User: The target is a DUF7674 family protein from Mucilaginibacter: MDEENFISQLIGEFPEIKDDILDEDNLGLISLQIISFKVFTQKAIDAEDLKLVKRCFLFVDRVFDAVSPSTNNSLVISYLVKLVFKENCQAINLLSFKLSKVIVEYNQAFYVGSENNKLNRFIRNFDLDQS

The starting minibinder is: SLREKYIKEIERLVPVIKKRYGFSDEEAEELLSIFKEIYKTVKEANNGDDEAAFWHVLFYITLFFF

The predicted pose of the binder on its target:
Amino acid sequence: MDEENFISQLIGEFPEIKDDILDEDNLGLISLQIISFKVFTQKAIDAEDLKLVKRCFLFVDRVFDAVSPSTNNSLVISYLVKLVFKENCQAINLLSFKLSKVIVEYNQAFYVGSENNKLNRFIRNFDLDQS
Amino acid sequence: SLREKYIKEIERLVPVIKKRYGFSDEEAEELLSIFKEIYKTVKEANNGDDEAAFWHVLFYITLFFF
Repeated sequence: MDEENFISQLIGEFPEIKDDILDEDNLGLISLQIISFKVFTQKAIDAEDLKLVKRCFLFVDRVFDAVSPSTNNSLVISYLVKLVFKENCQAINLLSFKLSKVIVEYNQAFYVGSENNKLNRFIRNFDLDQS
Repeated sequence: SLREKYIKEIERLVPVIKKRYGFSDEEAEELLSIFKEIYKTVKEANNGDDEAAFWHVLFYITLFFF
């Protein structure tokens, strides 16, 4: 499944986010298009819309092994590991064993110990300046 | 090369961040420089692995800006 086919299937399943996915700023940047879907899923998680959350997770489960390696990495980094589940959130139980295992294995293997003081300073300065 | 591909992708992401946060040209240039430094540092720490470098940078881009 190439990236165009993946995006077409994503929009076909979730037409309500078509304009966000196809925003001119996101075109040709598959990770940003996937971020639009992540935001949509996160809103469903936060709203406790478990039916919608399950639809989102089933879509990802269906395509995960069929997409290109690059799209697969983007689904891990920009979607799966970026989802936030509050304490006692039932939505986390809707992840398949396969997707849950991907998240756990990523978190065990990913080296996040490279701290960058310049990036941290940049982030801090703009949080203050952009309020 | 793989480095050229990944650096070009990072360069395409910075204008989107600039627009989203209203950064000046100088601020966007600083941010790009920081991402390239992280890319280089992670690549060197991982035996020249461009994949490790790119996905590490992308992790922080998506964490802080999206």

Reply: Every structure and binding change discussed here is a computed prediction, not a measurement.

User: In the first round, does the binder with replacements E9L and L58Y bind less well than the start?

Reply: Yes, far less well in the prediction, so the start remains the current lead. E9 on helix 1 rests against target L29, and L58 on helix 3 against target S31. The variant cannot be placed reliably, leaving its new contacts unknown.

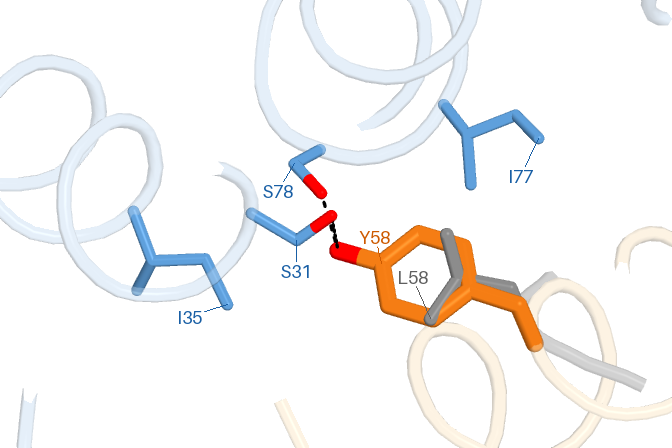
L58Y near target S31, I35, I77 and S78, with the old side chain gray, the new one orange and target residues blue. In every panel, a dashed line is a polar contact in that particular model; the discussion ignores those that don't recur across predictions.

User: Following R12T and I34Q, how does the binder compare with the current lead?

Reply: Predicted binding is far worse. R12 hydrogen-bonds to the backbone of target L27 and G28, while I34 on helix 2 nestles against target K118, L119 and F122. No dependable complex emerges, but threonine may lack the reach, and glutamine may be too polar.

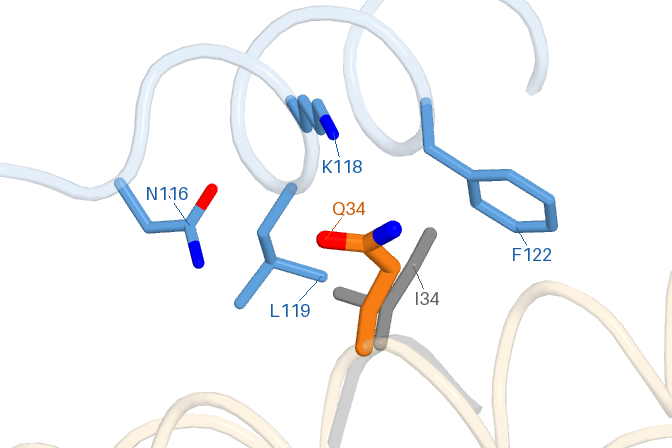
I34Q beside target N116, K118, L119 and F122.

User: Is binding worse or better with Y60L and T62A?

Reply: Worse, as modelled. On helix 3, Y60 touches target L119, while T62 meets target I35 and hydrogen-bonds to target K82. Alanine cannot make that side-chain bond, though the variant's placement is too uncertain to blame either replacement.

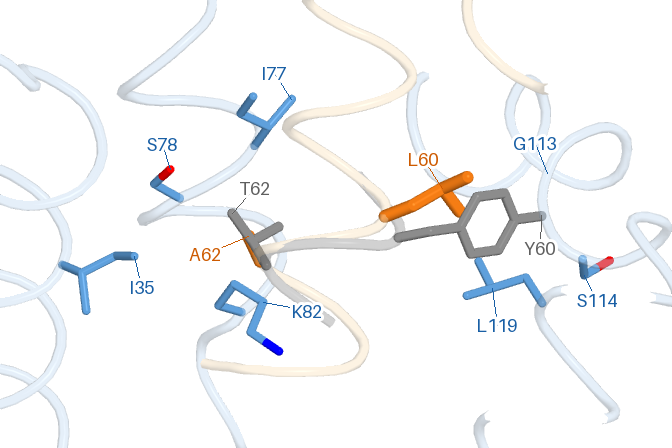
Y60L and T62A with target I35, K82 and L119.

User: Does the F35L variant bind less well?

Reply: Yes, it is predicted to, and its position on the target is unclear. F35 on helix 2 only grazes target L119, so contacts explain little. The ring might support the binder's own fold.

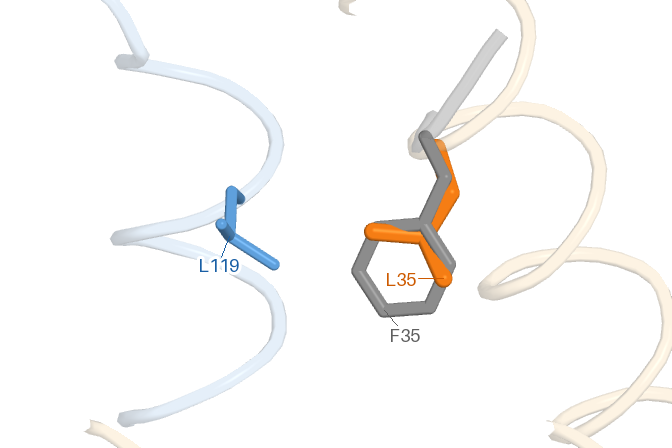
F35L near target L119.

User: Following L13H and E30S, how does the binder compare?

Reply: It is predicted to bind far better and becomes the current lead. H13 on helix 1 keeps leucine's contacts with target L29 and L32, while S30 on helix 2 largely gives up glutamate's contact with target F122.

Elsewhere, binder Y60 gains a hydrogen bond to the target's S114 backbone, and binder F65 reaches target L119. Binder T62 now bonds to target K82 through its own backbone and leaves target I35, while binder L58 leaves target S31. The interface may settle more favorably, but neither replacement can be credited alone.

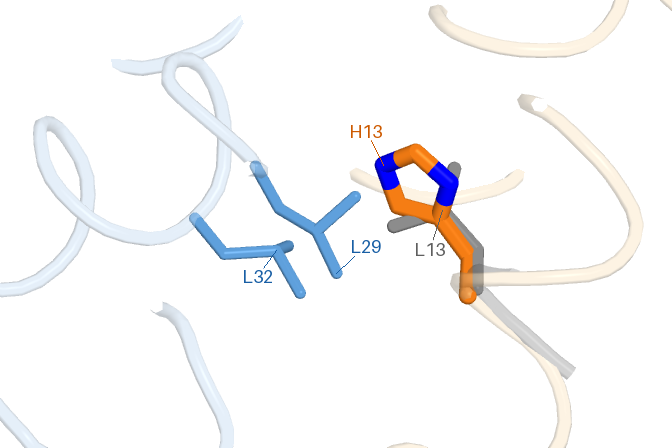
L13H beside target L29 and L32.

User: Is binding worse or better with F59P and T62I?

Reply: Far worse, by prediction, with no trustworthy arrangement. F59 on helix 3 lies against target I77, Y106 and F110, and T62 now hydrogen-bonds to the target's I77 backbone. Proline removes the aromatic ring and may disrupt the helix, while isoleucine removes the hydroxyl.

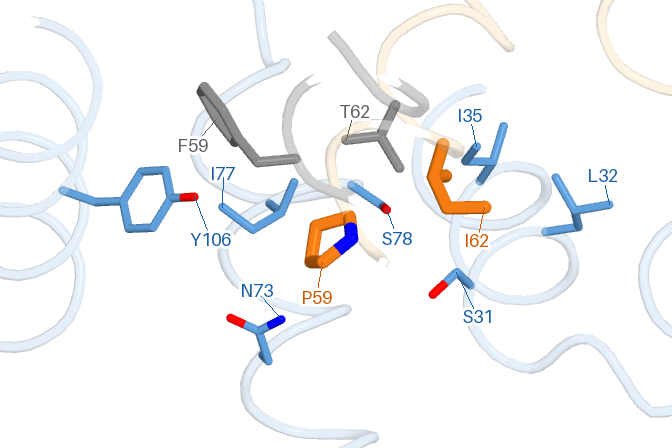
T62I and F59P with target I35, I77, S78 and Y106.

User: Does the R12I variant bind less well?

Reply: No, about as well in the prediction, and the current lead keeps R12. Isoleucine retains the contact with target L29 but loses the bonds to target L27 and G28, which therefore seem dispensable. Other contacts come and go, perhaps balancing out.

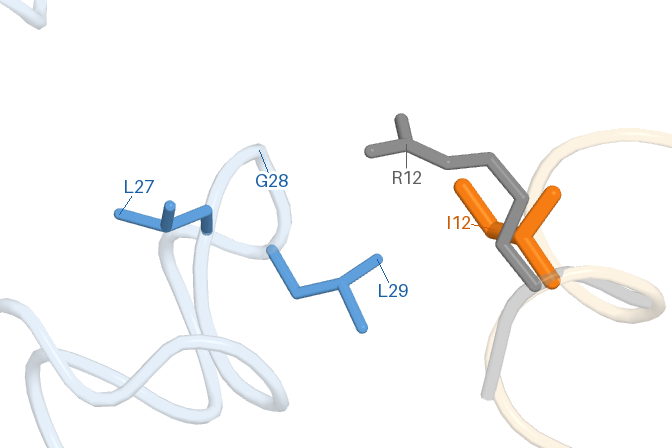
R12I beside target L27, G28 and L29.

User: Following V16I and K19M, how does the binder compare?

Reply: Its computed binding is far worse. On helix 1, V16 touches target D25 and L32, and K19 forms a salt bridge with that same aspartate. Methionine removes the charge and isoleucine may crowd the site, although the new contacts are unresolved.

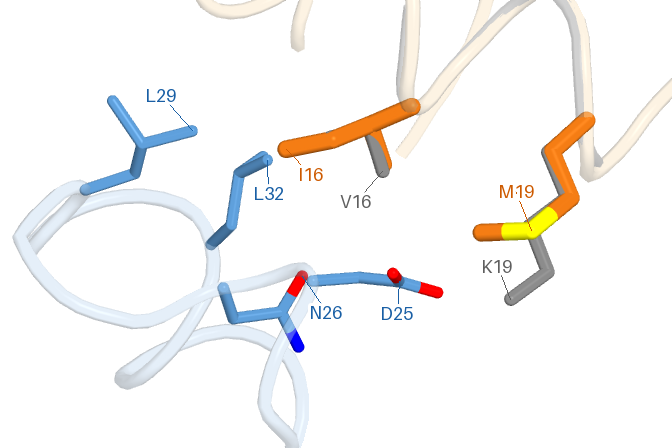
V16I and K19M laid onto the earlier design's pose, near target D25, N26, L29 and L32.

User: Is binding worse or better with Y21V and W55Q?

Reply: The prediction is far worse. Y21 on helix 1 meets target L128, and W55 on helix 3 covers target S70, N73 and I77. Losing both rings plausibly costs buried surface, but there is no reliable complex to confirm it.

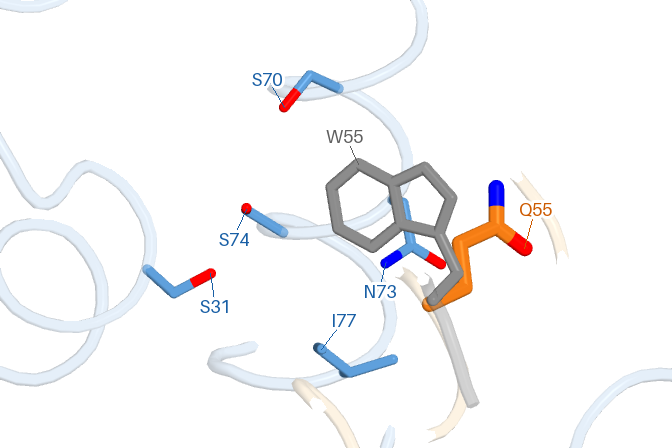
W55Q near target S70, N73, S74 and I77.

User: Does the variant with I38Y and F59M bind less well?

Reply: Yes, as modelled. On helix 2, Y38 keeps isoleucine's contact with target N116 but loses target L119. M59 preserves phenylalanine's partners, while binder F65 parts from target I123. Poorer nonpolar packing along that target helix may be the cost.

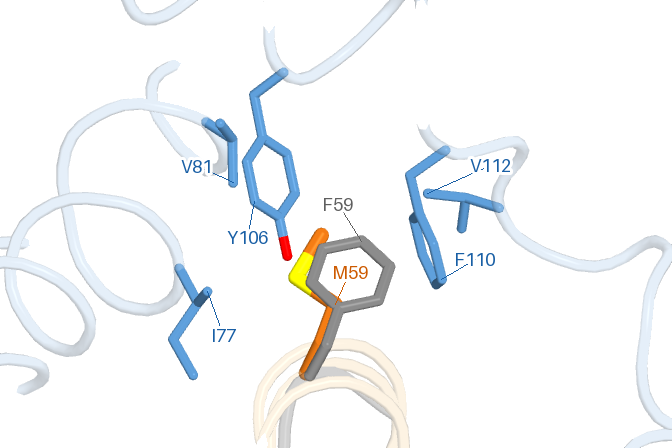
F59M among target I77, Y106 and F110.

User: Following T62I alone, how does the binder compare?

Reply: It is predicted to bind better and becomes the current lead. I62 gives up threonine's hydrogen bond to target I77, but fits against target I77, S78 and K82 and keeps its backbone bond to the last. Broader packing apparently outweighs the hydroxyl. This also points to F59P as the problem in the earlier pairing.

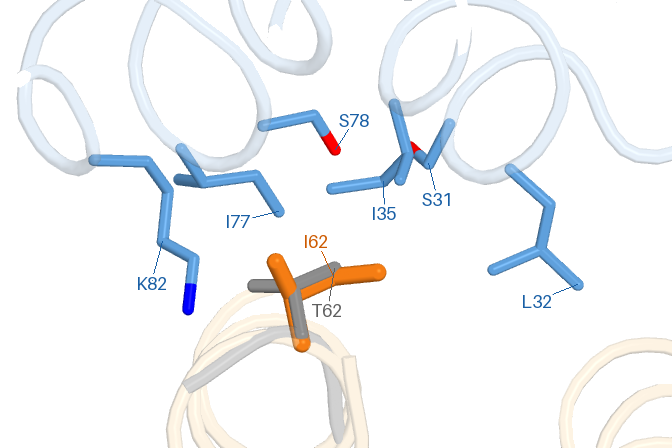
T62I beside target I77, S78 and K82.

User: Is binding worse or better with H13F and L31W?

Reply: Worse, in the prediction. F13 still touches target L29 and L32, but W31 on helix 2 loses leucine's hold on target F122. The binder shifts, perhaps to accommodate the bulk, and its loop residue F23 leaves target F122 and F126.

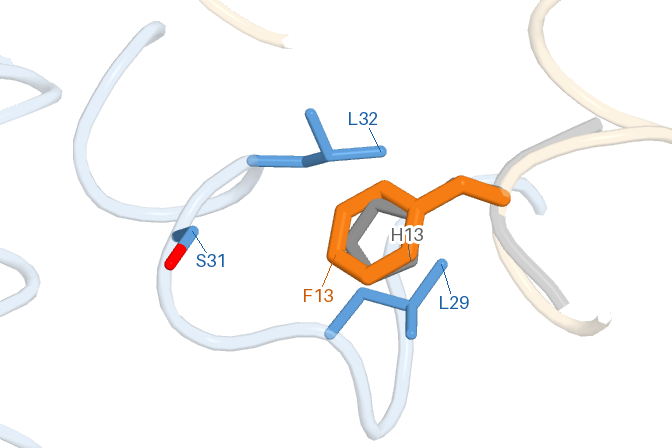
H13F near target L29, S31 and L32.

User: Does the variant with W55K, H56G and F59R bind less well?

Reply: Yes, it is expected to. K55 keeps target N73 but loses target S70 and I77. R59 keeps target Y106 and F110 but also loses I77. Position 56 has no lasting target contact before or after, though glycine could loosen helix 3.

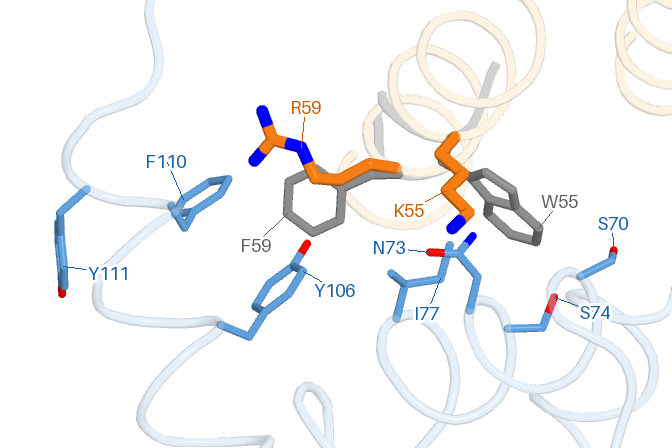
F59R and W55K with target S70, N73, I77, Y106 and F110.

User: Following H13R and F59T, how does the binder compare?

Reply: Modelled binding is far worse, with no settled placement. Arginine may fit poorly where H13 meets target L29 and L32, and threonine is probably too short to span target I77, Y106 and F110 as F59 does.

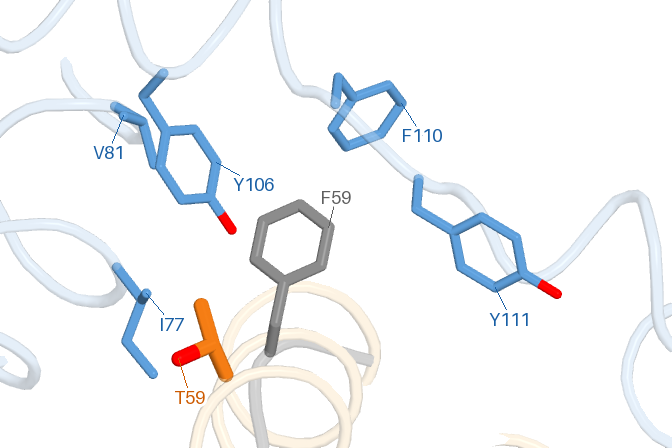
F59T laid onto the earlier design's pose, near target I77, Y106 and F110.

User: Is binding worse or better with H13R, E27M and I34L?

Reply: Far worse, as computed. On helix 2, E27 leans on target F126, and I34 on target K118, L119 and F122. The new contacts are uncertain. H13R appears in consecutive large setbacks, which makes it a suspect without isolating it.

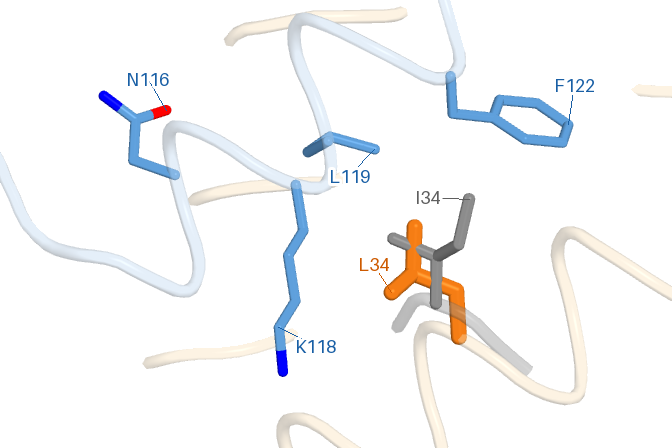
I34L beside target N116, K118, L119 and F122.

User: Does the R12F variant bind less well?

Reply: Yes, far less well by prediction, and it cannot be positioned with confidence. Losing arginine's bonds to target L27 and G28 seems an insufficient reason, since the previous lead tolerates isoleucine. A rigid ring may simply fit badly beside target L29.

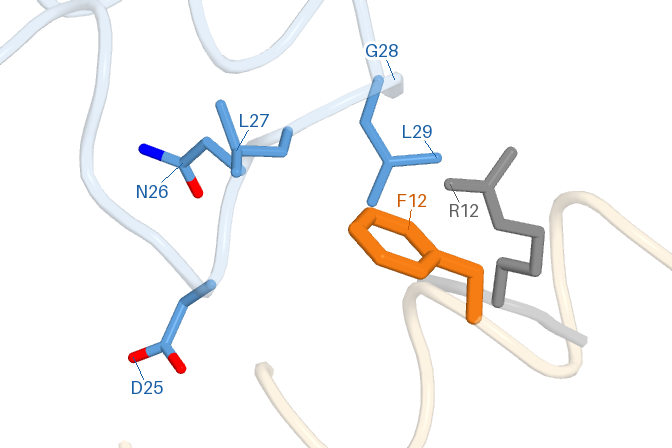
R12F laid onto the earlier design's pose, near target L27, G28 and L29.

User: Following Y21F, E27Q and F35R, how does the binder compare?

Reply: It is predicted to bind far worse, with no dependable geometry. The replacements at 21 and 27, which face target L128 and F126 respectively, are chemically mild. F35 hardly reaches the target, but arginine there might bury a charge inside the binder.

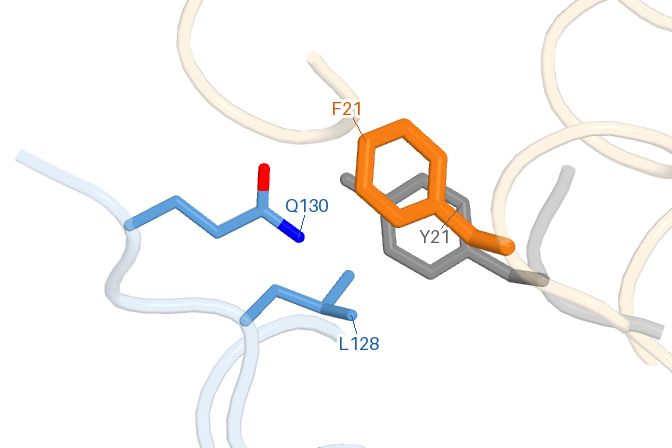
Y21F laid onto the earlier design's pose, near target L128 and Q130.

User: Is binding worse or better with S33D, W55F and F59R?

Reply: Better, as modelled, making this the current lead. Position 33 on helix 2 has no stable target contact either way. F55 retains target S70 and N73, R59 retains target Y106 and F110, and both release target I77.

Binder L58 and I62 gain target S31, and binder Y60 gains target S114, while contacts with target I123 and I35 drop away. F59R also appears in a losing round, so its companions seem to matter, perhaps through keeping a ring at 55 or avoiding glycine at 56.

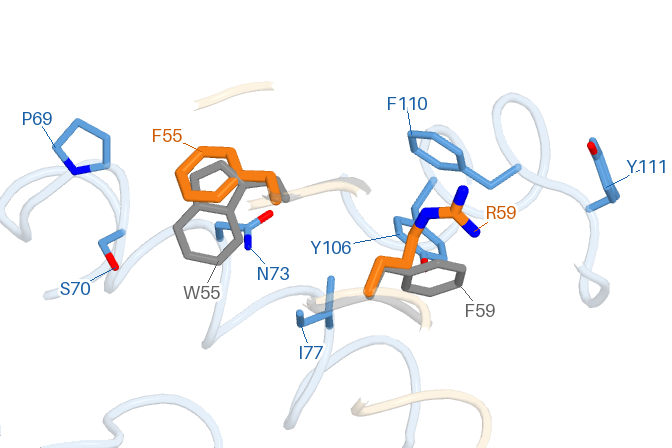
F59R and W55F with target S70, N73, I77, Y106 and F110.

User: Does the variant with Y21E and I62W bind less well?

Reply: Yes, predicted binding falls sharply, and the new contacts cannot be trusted. Glutamate puts a charge where Y21 meets target L128, and tryptophan may overfill the space I62 occupies among target S31, I77 and S78.

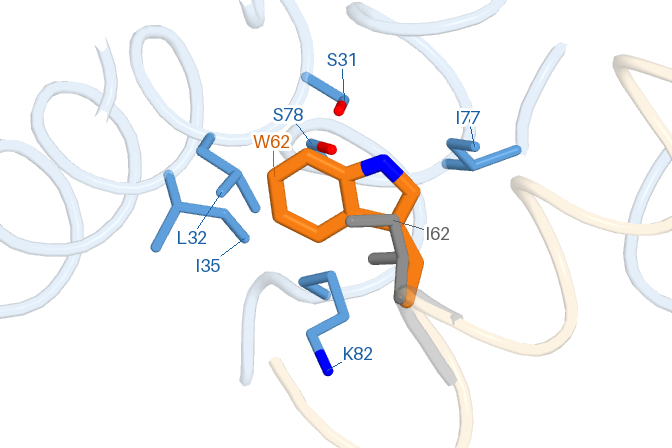
I62W laid onto the earlier design's pose, near target S31, I77, S78 and K82.

User: Which design is best overall?

Reply: The one carrying L13H, E30S, S33D, W55F, F59R and T62I, predicted to bind far better than the start: SLREKYIKEIERHVPVIKKRYGFSDEEAESLLDIFKEIYKTVKEANNGDDEAAFFHVLRYIILFFF

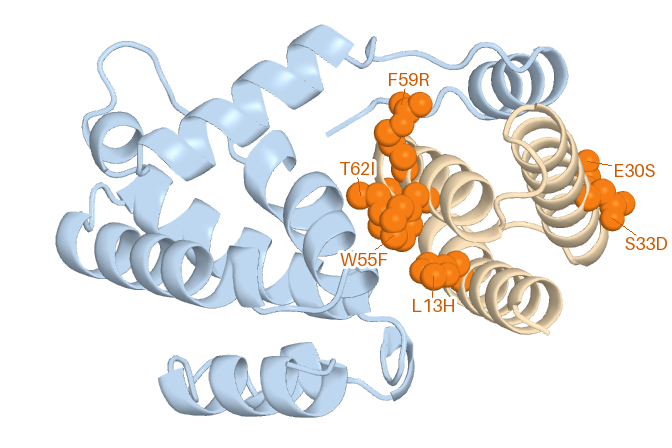
The final complex, with the target pale blue, the binder pale orange and side chains that differ from the start as orange spheres.

User: What does this target want from a binder?

Reply: The predictions favor close packing with a few polar anchors. On helix 1, H13 and V16 cover target L29 and L32, with H13 also hydrogen-bonding to target S31 in the final model, and K19 pairs with target D25. Nonpolar binder residues F23, L31, I34, I38, F64 and F65 cover the target's L119, F122, I123 and F126 patch, beside a salt bridge from binder E37 to target K118.

On helix 3, the clearest single gain is a medium-sized nonpolar residue, isoleucine, at 62. The favored combination also has an aromatic ring at 55 against target S70 and N73, and a side chain at 59 long enough to reach target Y106 and F110.

The predictions disfavor phenylalanine at binder position 12 and leucine at 35. Less certainly, because these come in combinations, they argue against arginine at 13, bulky rings at 31, 38 or 62, losing the charge at 19, and proline or glycine within helix 3.